Biochemist: The target is the cysteine desulfuration protein SufE from Rosistilla: MQTITPDELREEFQEINDYDERLEYIIEFADGLPQMAAEHRVEPNRVQGCVSNVWLVASQRPGESADDSPIVDFEADSDAVITRGLIAIIVALLSGKSAKEILAIDIDGLFTELDLQGHLTRSRSNGLRSMVRRVRELAEAAL

The starting minibinder is: MSEAEERERARAELAALKAQIAPVLANLPEDDREAYGGVNARIRRPDTARVILNFLQVKEAEERRRQ

Predicted structure:
């Protein structure tokens, strides 16, 4: 599973000179996301509020110690390549972390800082916000 | 291989990949064609084009299964 920290993502975007290159980075990030099995690409797993289909599944495992919140692992997919890249970035930032760590990361602030939404239509920007809301809901449920 | 030769090879690879992407887009439903057509015009790297081509070929195969 590909992972990335917020600081690493900032460093990557600092090395990218224009919006078209940033779009290409987002699309290439989709390549690191495993294809979701067709049995999981179903309506109960679909993220509401996205124009494209986005599927997101969470599972839990025990934290490092009995006092830690559970670790949350995410699987995701999309039938639109830009959207698949966006959910892949979210999964890379958040999957494999404890629920408390996931909820402590300001994803909306990070995406604003990097101007990720500047390459998106209004509907895709709303979809990105819905994806962030859904991963936070799943992390909250693990508490 | 010189840097100039590498750039020329990359340009040729990109053009070949875009030529493969275009007919796959034409075989998709209109909504999908509109969603991806602008992206194909904007990409400049062969690596990105390969990701798009692979993605669209899977999508095209799925569309054919439903027919």
């Amino acid at each position: 599973m590909q992972t990335i920290t917020p600081d690493e993502l900032r460093e990557e975007f600092q090395e990218i000179n224009d919006y078209d290159e940033r779009l290409e980075y987002i699309i290439e990030f989709a390549d690191g996301l495993p294809q979701m099995a067709a049995e999981h690409r179903v309506e109960p797993n679909r993220v509401q509020g996205c124009v494209s289909n986005v599927w997101l599944v969470a599972s839990q495992r025990p934290g490092e110690s009995a006092d830690d919140s559970p670790i949350v692992d995410f699987e995701a997919d999309s039938d639109a390549v830009i959207t698949r890249g966006l959910i892949a970035i979210i999964v890379a930032l958040l999957s494999g972390k404890s629920a408390k760590e996931i909820l402590a990361i300001d994803i909306d602030g990070l995406f604003t800082e990097l101007d990720l939404q500047g390459h998106l239509t209004r509907s895709r920007s709303n979809g990105l916000r819905s994806m962030v809301r859904r991963v936070r809901e799943l992390a909250e449920a693990a508490l | 291989m010189s840097e100039a030769e590498e750039r020329e090879r990359a340009r040729a690879e990109l053009a070949a990949l875009k030529a493969q992407i275009a007919p796959v887009l034409a075989n998709l439903p209109e909504d999908d064609r509109e969603a991806y057509g602008g992206v194909n015009a904007r990409i400049r790297r062969p690596d990105t084009a390969r990701v798009i081509l692979n993605f669209l070929q899977v999508k095209e195969a799925e569309e054919r299964r439903r027919q």

Structural biologist: Every structure and outcome here is a prediction, with no binding measurements involved.

Biochemist: What does R44L do in the loop between the binder's second and third helices?

Structural biologist: The candidate ranks lower than the starting design, which remains our template. Binder Arg44 forms a salt bridge with target Asp18 and a backbone hydrogen bond to target Glu24. Leucine removes a positive charge beside an acidic surface, a plausible cost, though the candidate cannot be placed reliably.

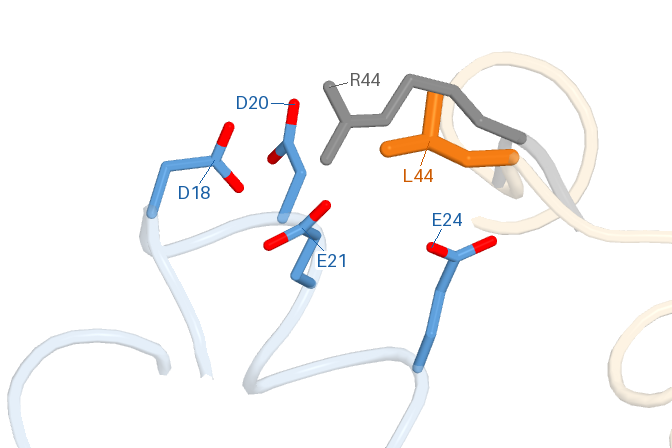
R44L overlaid on the template's pose, with the old side chain gray, the new one orange, and target Asp18, Asp20, Glu21 and Glu24 blue. The close-ups each come from a single predicted structure, whose polar contacts are dashed; the text counts only contacts that most of the models share.

Biochemist: And R45E, next along the loop?

Structural biologist: It ranks far lower. Binder Arg45 rests against target Glu24, makes a backbone hydrogen bond to it, and pairs with target Glu28. The new binding arrangement is uncertain, but both acids would probably repel a glutamate.

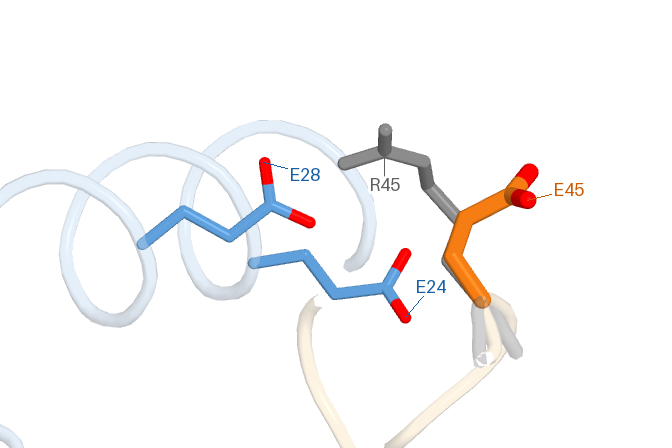
R45E overlaid on the template's pose, beside target Glu24 and Glu28.

Biochemist: How does R42Y fare, in the second helix?

Structural biologist: This is expected to be a much weaker binder. Binder Arg42 lies against target Asp20 and forms a salt bridge with it. Tyrosine both removes the charge and adds a rigid ring, and with no dependable pose, this candidate cannot tell us which matters.

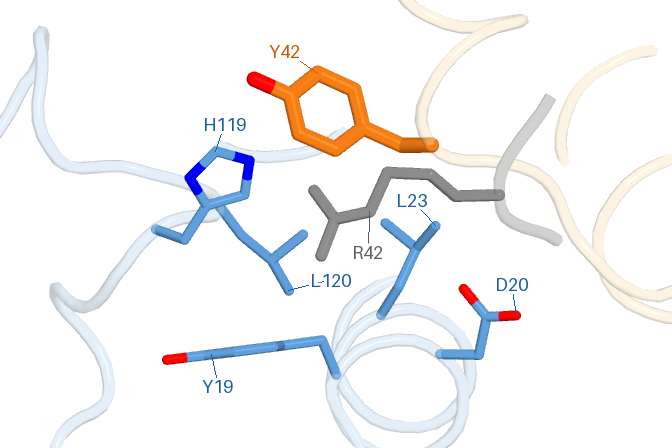
R42Y with target Tyr19, Asp20, Leu23, His119 and Leu120.

Biochemist: What about T48Y, in the third helix?

Structural biologist: It ranks far below the template. Binder Thr48 nestles against target Glu24 and Ile27 and hydrogen bonds to Glu28. Tyrosine's placement is unresolved, but I suspect it is too large to sit so close to the target helix.

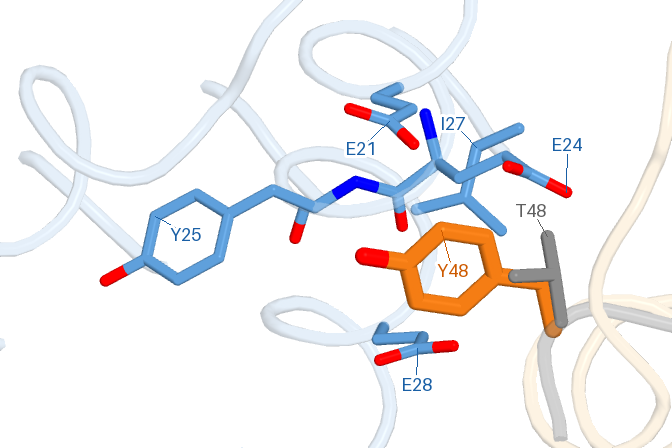
T48Y overlaid on the template's pose, among target Glu21, Glu24, Tyr25, Ile27 and Glu28.

Biochemist: And T48R at the same position?

Structural biologist: That also ranks far lower, with no trustworthy pose. Arginine's charge should complement target Glu24 and Glu28, so the two substitutions together suggest that small size matters more here than charge.

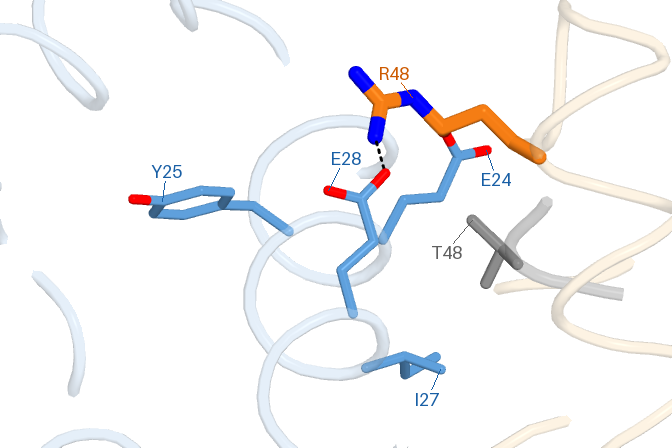
T48R with target Glu24, Tyr25, Ile27 and Glu28.

Biochemist: What happens with V39I, in the second helix?

Structural biologist: The candidate ranks higher and becomes the template. Binder Ile39 touches target Ile82, as valine does, while binder Tyr36 loses contact with target Ala80. The extra carbon may fill the hydrophobic space beside Ile82 more completely.

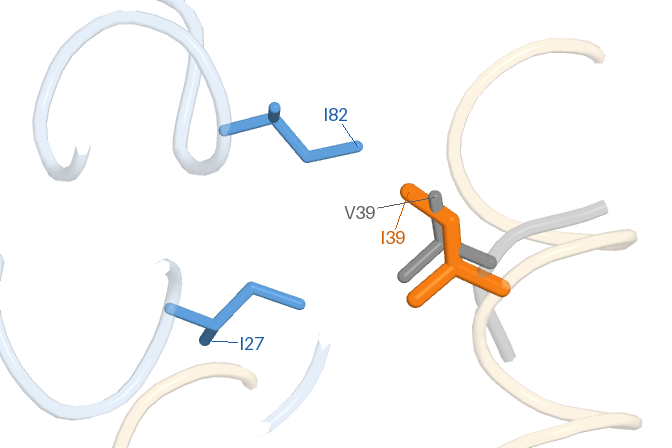
V39I beside target Ile27 and Ile82.

Biochemist: How about I52E, in the third helix?

Structural biologist: A much weaker binder is expected. Binder Ile52 makes a hydrophobic contact with target Ile27. No reliable arrangement emerges for glutamate, but partly burying a charge against that nonpolar side chain would likely be costly.

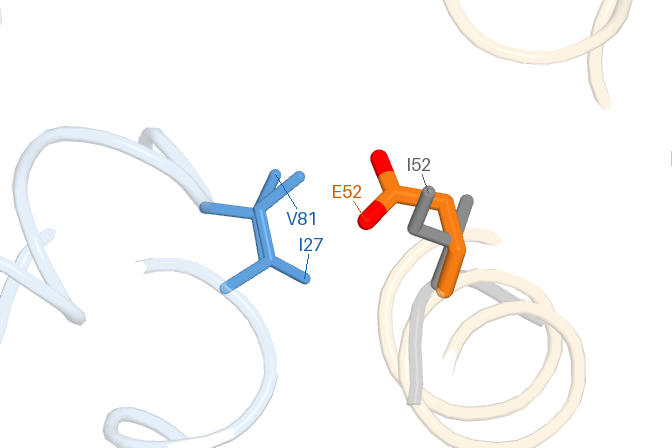
I52E overlaid on the template's pose, near target Ile27 and Val81.

Biochemist: What does D47R do, earlier in that helix?

Structural biologist: It ranks higher, so the template now carries V39I+D47R. Binder Asp47 sits near the like charge of target Glu28, whereas arginine lies along Glu28 and forms a salt bridge with target Asp31. Turning repulsion into attraction probably outweighs the loss of a backbone hydrogen bond between binder Thr48 and target Glu28.

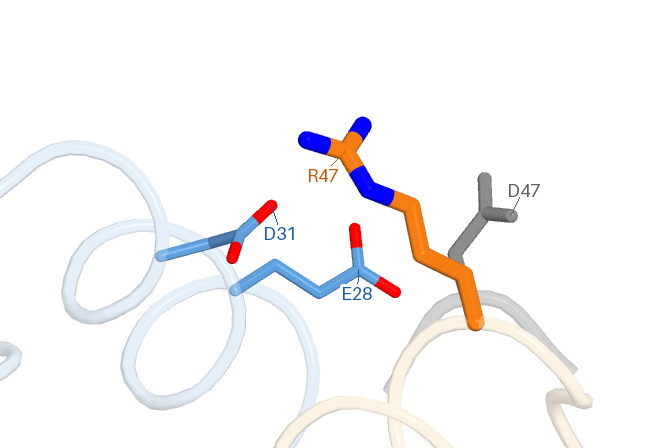
D47R beside target Glu28 and Asp31.

Biochemist: Back at binder position 52, what about I52L?

Structural biologist: This is expected to be a stronger binder, and the substitution joins the template. Isoleucine contacts target Ile27, while leucine only grazes target Val81, so the contacts do not explain the gain. Leucine's greater preference for helices might contribute.

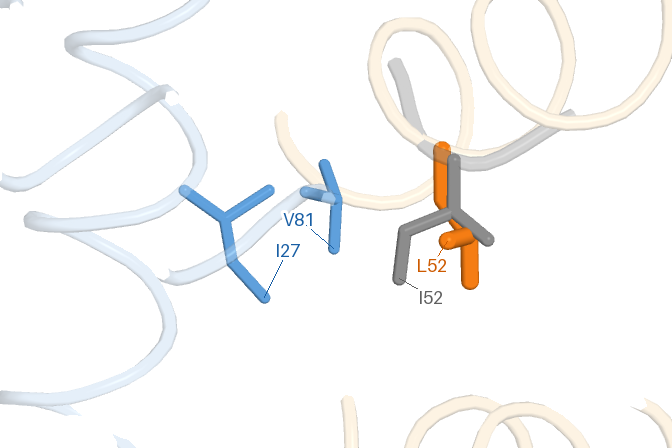
I52L with target Ile27 and Val81.

Biochemist: How does R47K compare?

Structural biologist: It ranks about level, and the template keeps arginine. In this template, binder Arg47 makes its salt bridge with target Glu28. Lysine still touches Glu28 but lacks the bridge, suggesting that positive charge in this area matters more than a particular pairing.

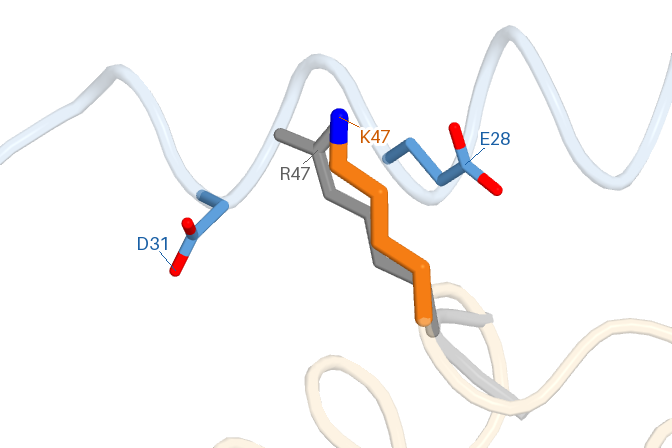
R47K near target Glu28 and Asp31.

Biochemist: And Y36E, in the second helix?

Structural biologist: The ranking is essentially unchanged, so binder Tyr36 stays. Both residues contact target Val81 and hydrogen bond to its backbone, which suggests the ring is dispensable. Elsewhere, binder Ile39 gains contacts with target Leu23 and Val81, and binder Arg42 with Leu23, while binder Arg44 loses its bridge to target Asp18. These shifts may offset one another.

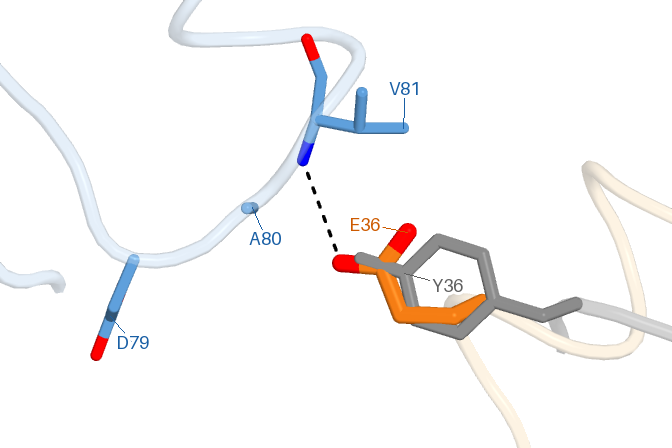
Y36E with target Asp79, Ala80 and Val81.

Biochemist: What comes of I43R, in the loop?

Structural biologist: It ranks lower. Binder Ile43 leans on target Glu24; arginine forms a salt bridge with it and touches target Ile27. Binder Arg44 also gains bridges to target Asp20 and Glu21, and binder Arg45 to Glu21, but binder Thr48 loses its hydrogen bond to target Glu28. Exposed salt bridges often add little, and here they may not repay a disturbed fit.

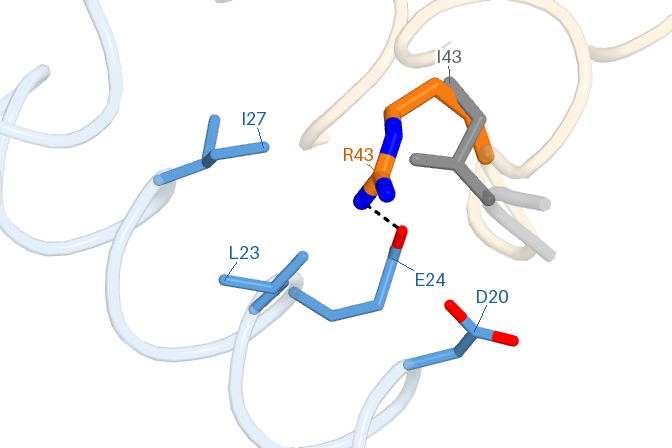
I43R among target Asp20, Leu23, Glu24 and Ile27.

Biochemist: What about F55Y, in the third helix?

Structural biologist: The prediction is a weaker binder. Binder Phe55 lies across target Asp79, Ala80, Val81 and Arg84. Tyrosine keeps Ala80 and Val81 and hydrogen bonds to the Asp79 backbone, but loses Arg84. Accommodating the hydroxyl may shift the ring from its preferred seat.

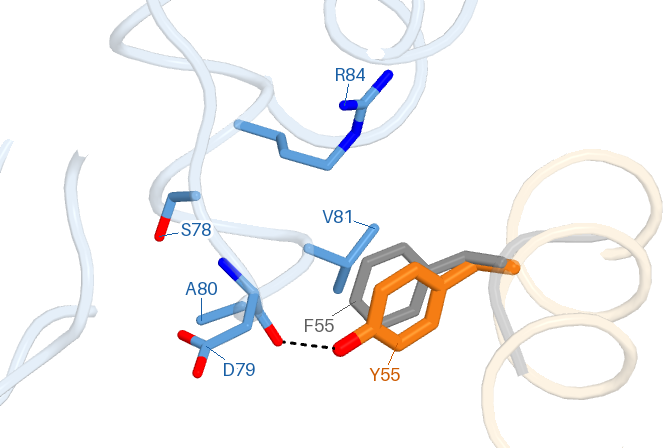
F55Y with target Ser78, Asp79, Ala80, Val81 and Arg84.

Biochemist: How does the loop respond to R44P?

Structural biologist: That candidate ranks far lower. Proline touches target Glu24 but loses arginine's backbone hydrogen bond to it and the bridge to target Asp18. Binder Ile43 parts from Glu24 and binder Arg47 from target Glu28, although binder Arg45 gains a bridge to Glu24. Proline lacks a backbone NH and constrains the loop, which may explain a larger drop than with leucine.

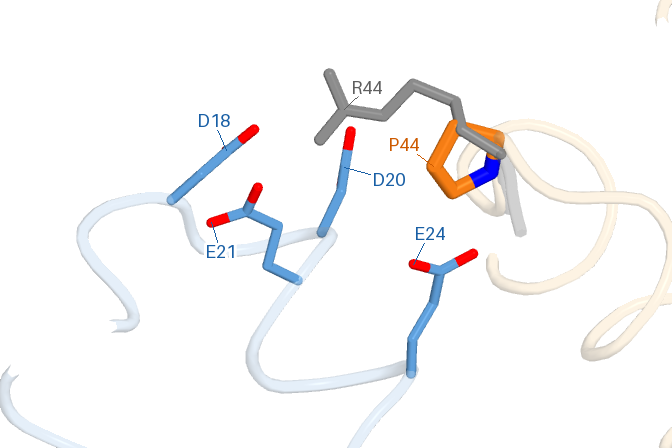
R44P near target Asp18, Asp20, Glu21 and Glu24.

Biochemist: And F55S?

Structural biologist: It is expected to be a far weaker binder. Of the target patch under phenylalanine, serine reaches only Val81, and the drop comes despite a new bridge from binder Arg47 to target Asp31. Taken with tyrosine, this suggests the site favors a broad, nonpolar side chain.

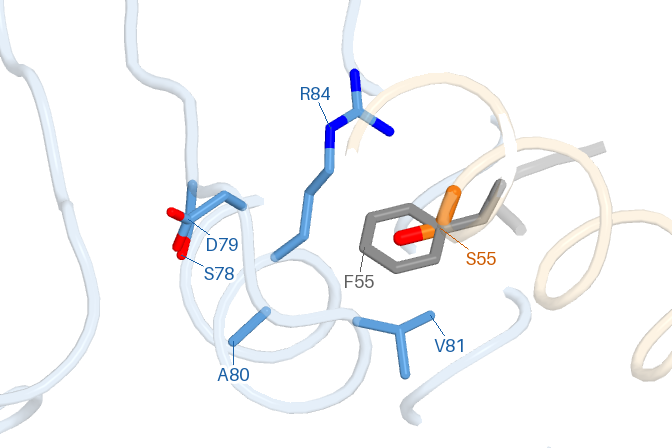
F55S with target Ser78, Asp79, Ala80, Val81 and Arg84.

Biochemist: What does I39F do in the second helix?

Structural biologist: It ranks much lower. Phenylalanine contacts target Ile27 instead of Ile82. Binder Arg42 and Ile43 lose their close fit against target Asp20 and Glu24, respectively, though binder Arg47 gains a bridge to target Asp31. There seems to be room for a little more than valine, but a ring may displace its neighbors.

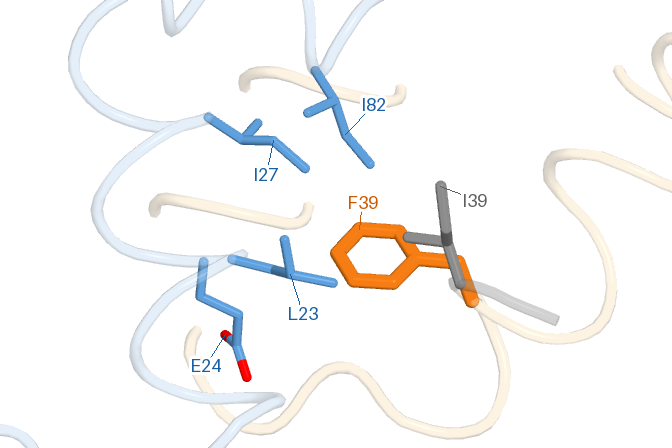
I39F among target Leu23, Glu24, Ile27 and Ile82.

Biochemist: How about R42V, in the same helix?

Structural biologist: It ranks about the same, leaving the template as it is. Valine keeps the contact with target Asp20 without the salt bridge, while binder Arg44 gains a bridge to target Glu24. The charge at binder position 42 therefore looks dispensable, and tyrosine's poor showing more likely reflects its shape.

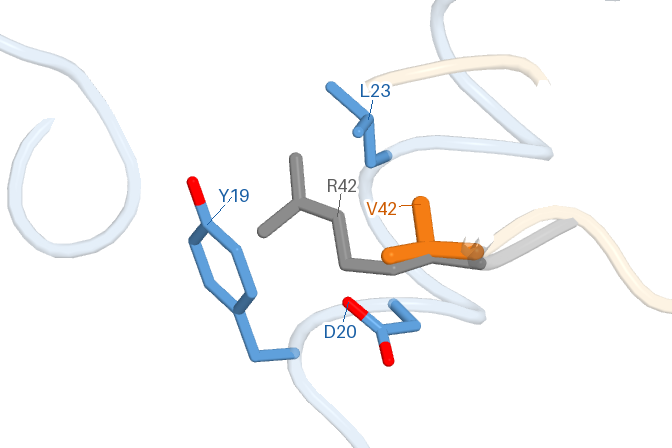
R42V beside target Tyr19, Asp20 and Leu23.

Biochemist: Which design ranks highest overall?

Structural biologist: The one carrying V39I+D47R+I52L, which ranks far higher than the start and has a confidently predicted interface. Its sequence is: MSEAEERERARAELAALKAQIAPVLANLPEDDREAYGGINARIRRPRTARVLLNFLQVKEAEERRRQ

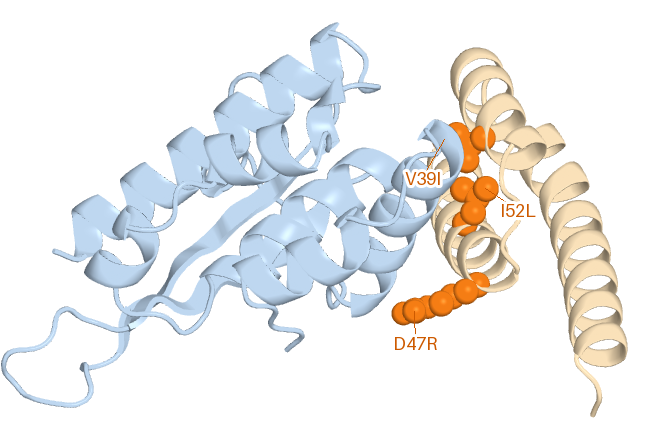
The whole complex, with the target pale blue, the binder pale orange, and the V39I+D47R+I52L side chains as orange spheres.

Biochemist: So what does this target want from a binder?

Structural biologist: The predictions favor positive charge facing the target's acidic stretch from Asp18 to Asp31, supplied by binder Arg44, Arg45 and either arginine or lysine at 47. That charge appears to need a close fit, with binder Ile43 and the loop backbone against target Glu24, and small, polar binder Thr48 hydrogen bonding to target Glu28.

Around target Ala80, Val81 and Ile82, they favor nonpolar binder residues: isoleucine at 39, leucine at 52 and phenylalanine at 55. Binder position 36 tolerates glutamate, and 42 tolerates valine. Binder Lys59 hydrogen bonds to the backbone of target Asp79 and binder Glu62 pairs with target Arg41, though no candidate tests either.

In the binder, the predictions argue against acids at 45, 47 and 52, rings at 39 and 42, bulk at 48, leucine or especially proline at 44, and a hydroxyl-bearing replacement at 55. They also disfavor arginine at 43 despite its added salt bridges, so charge seems to help only where the side chain fits.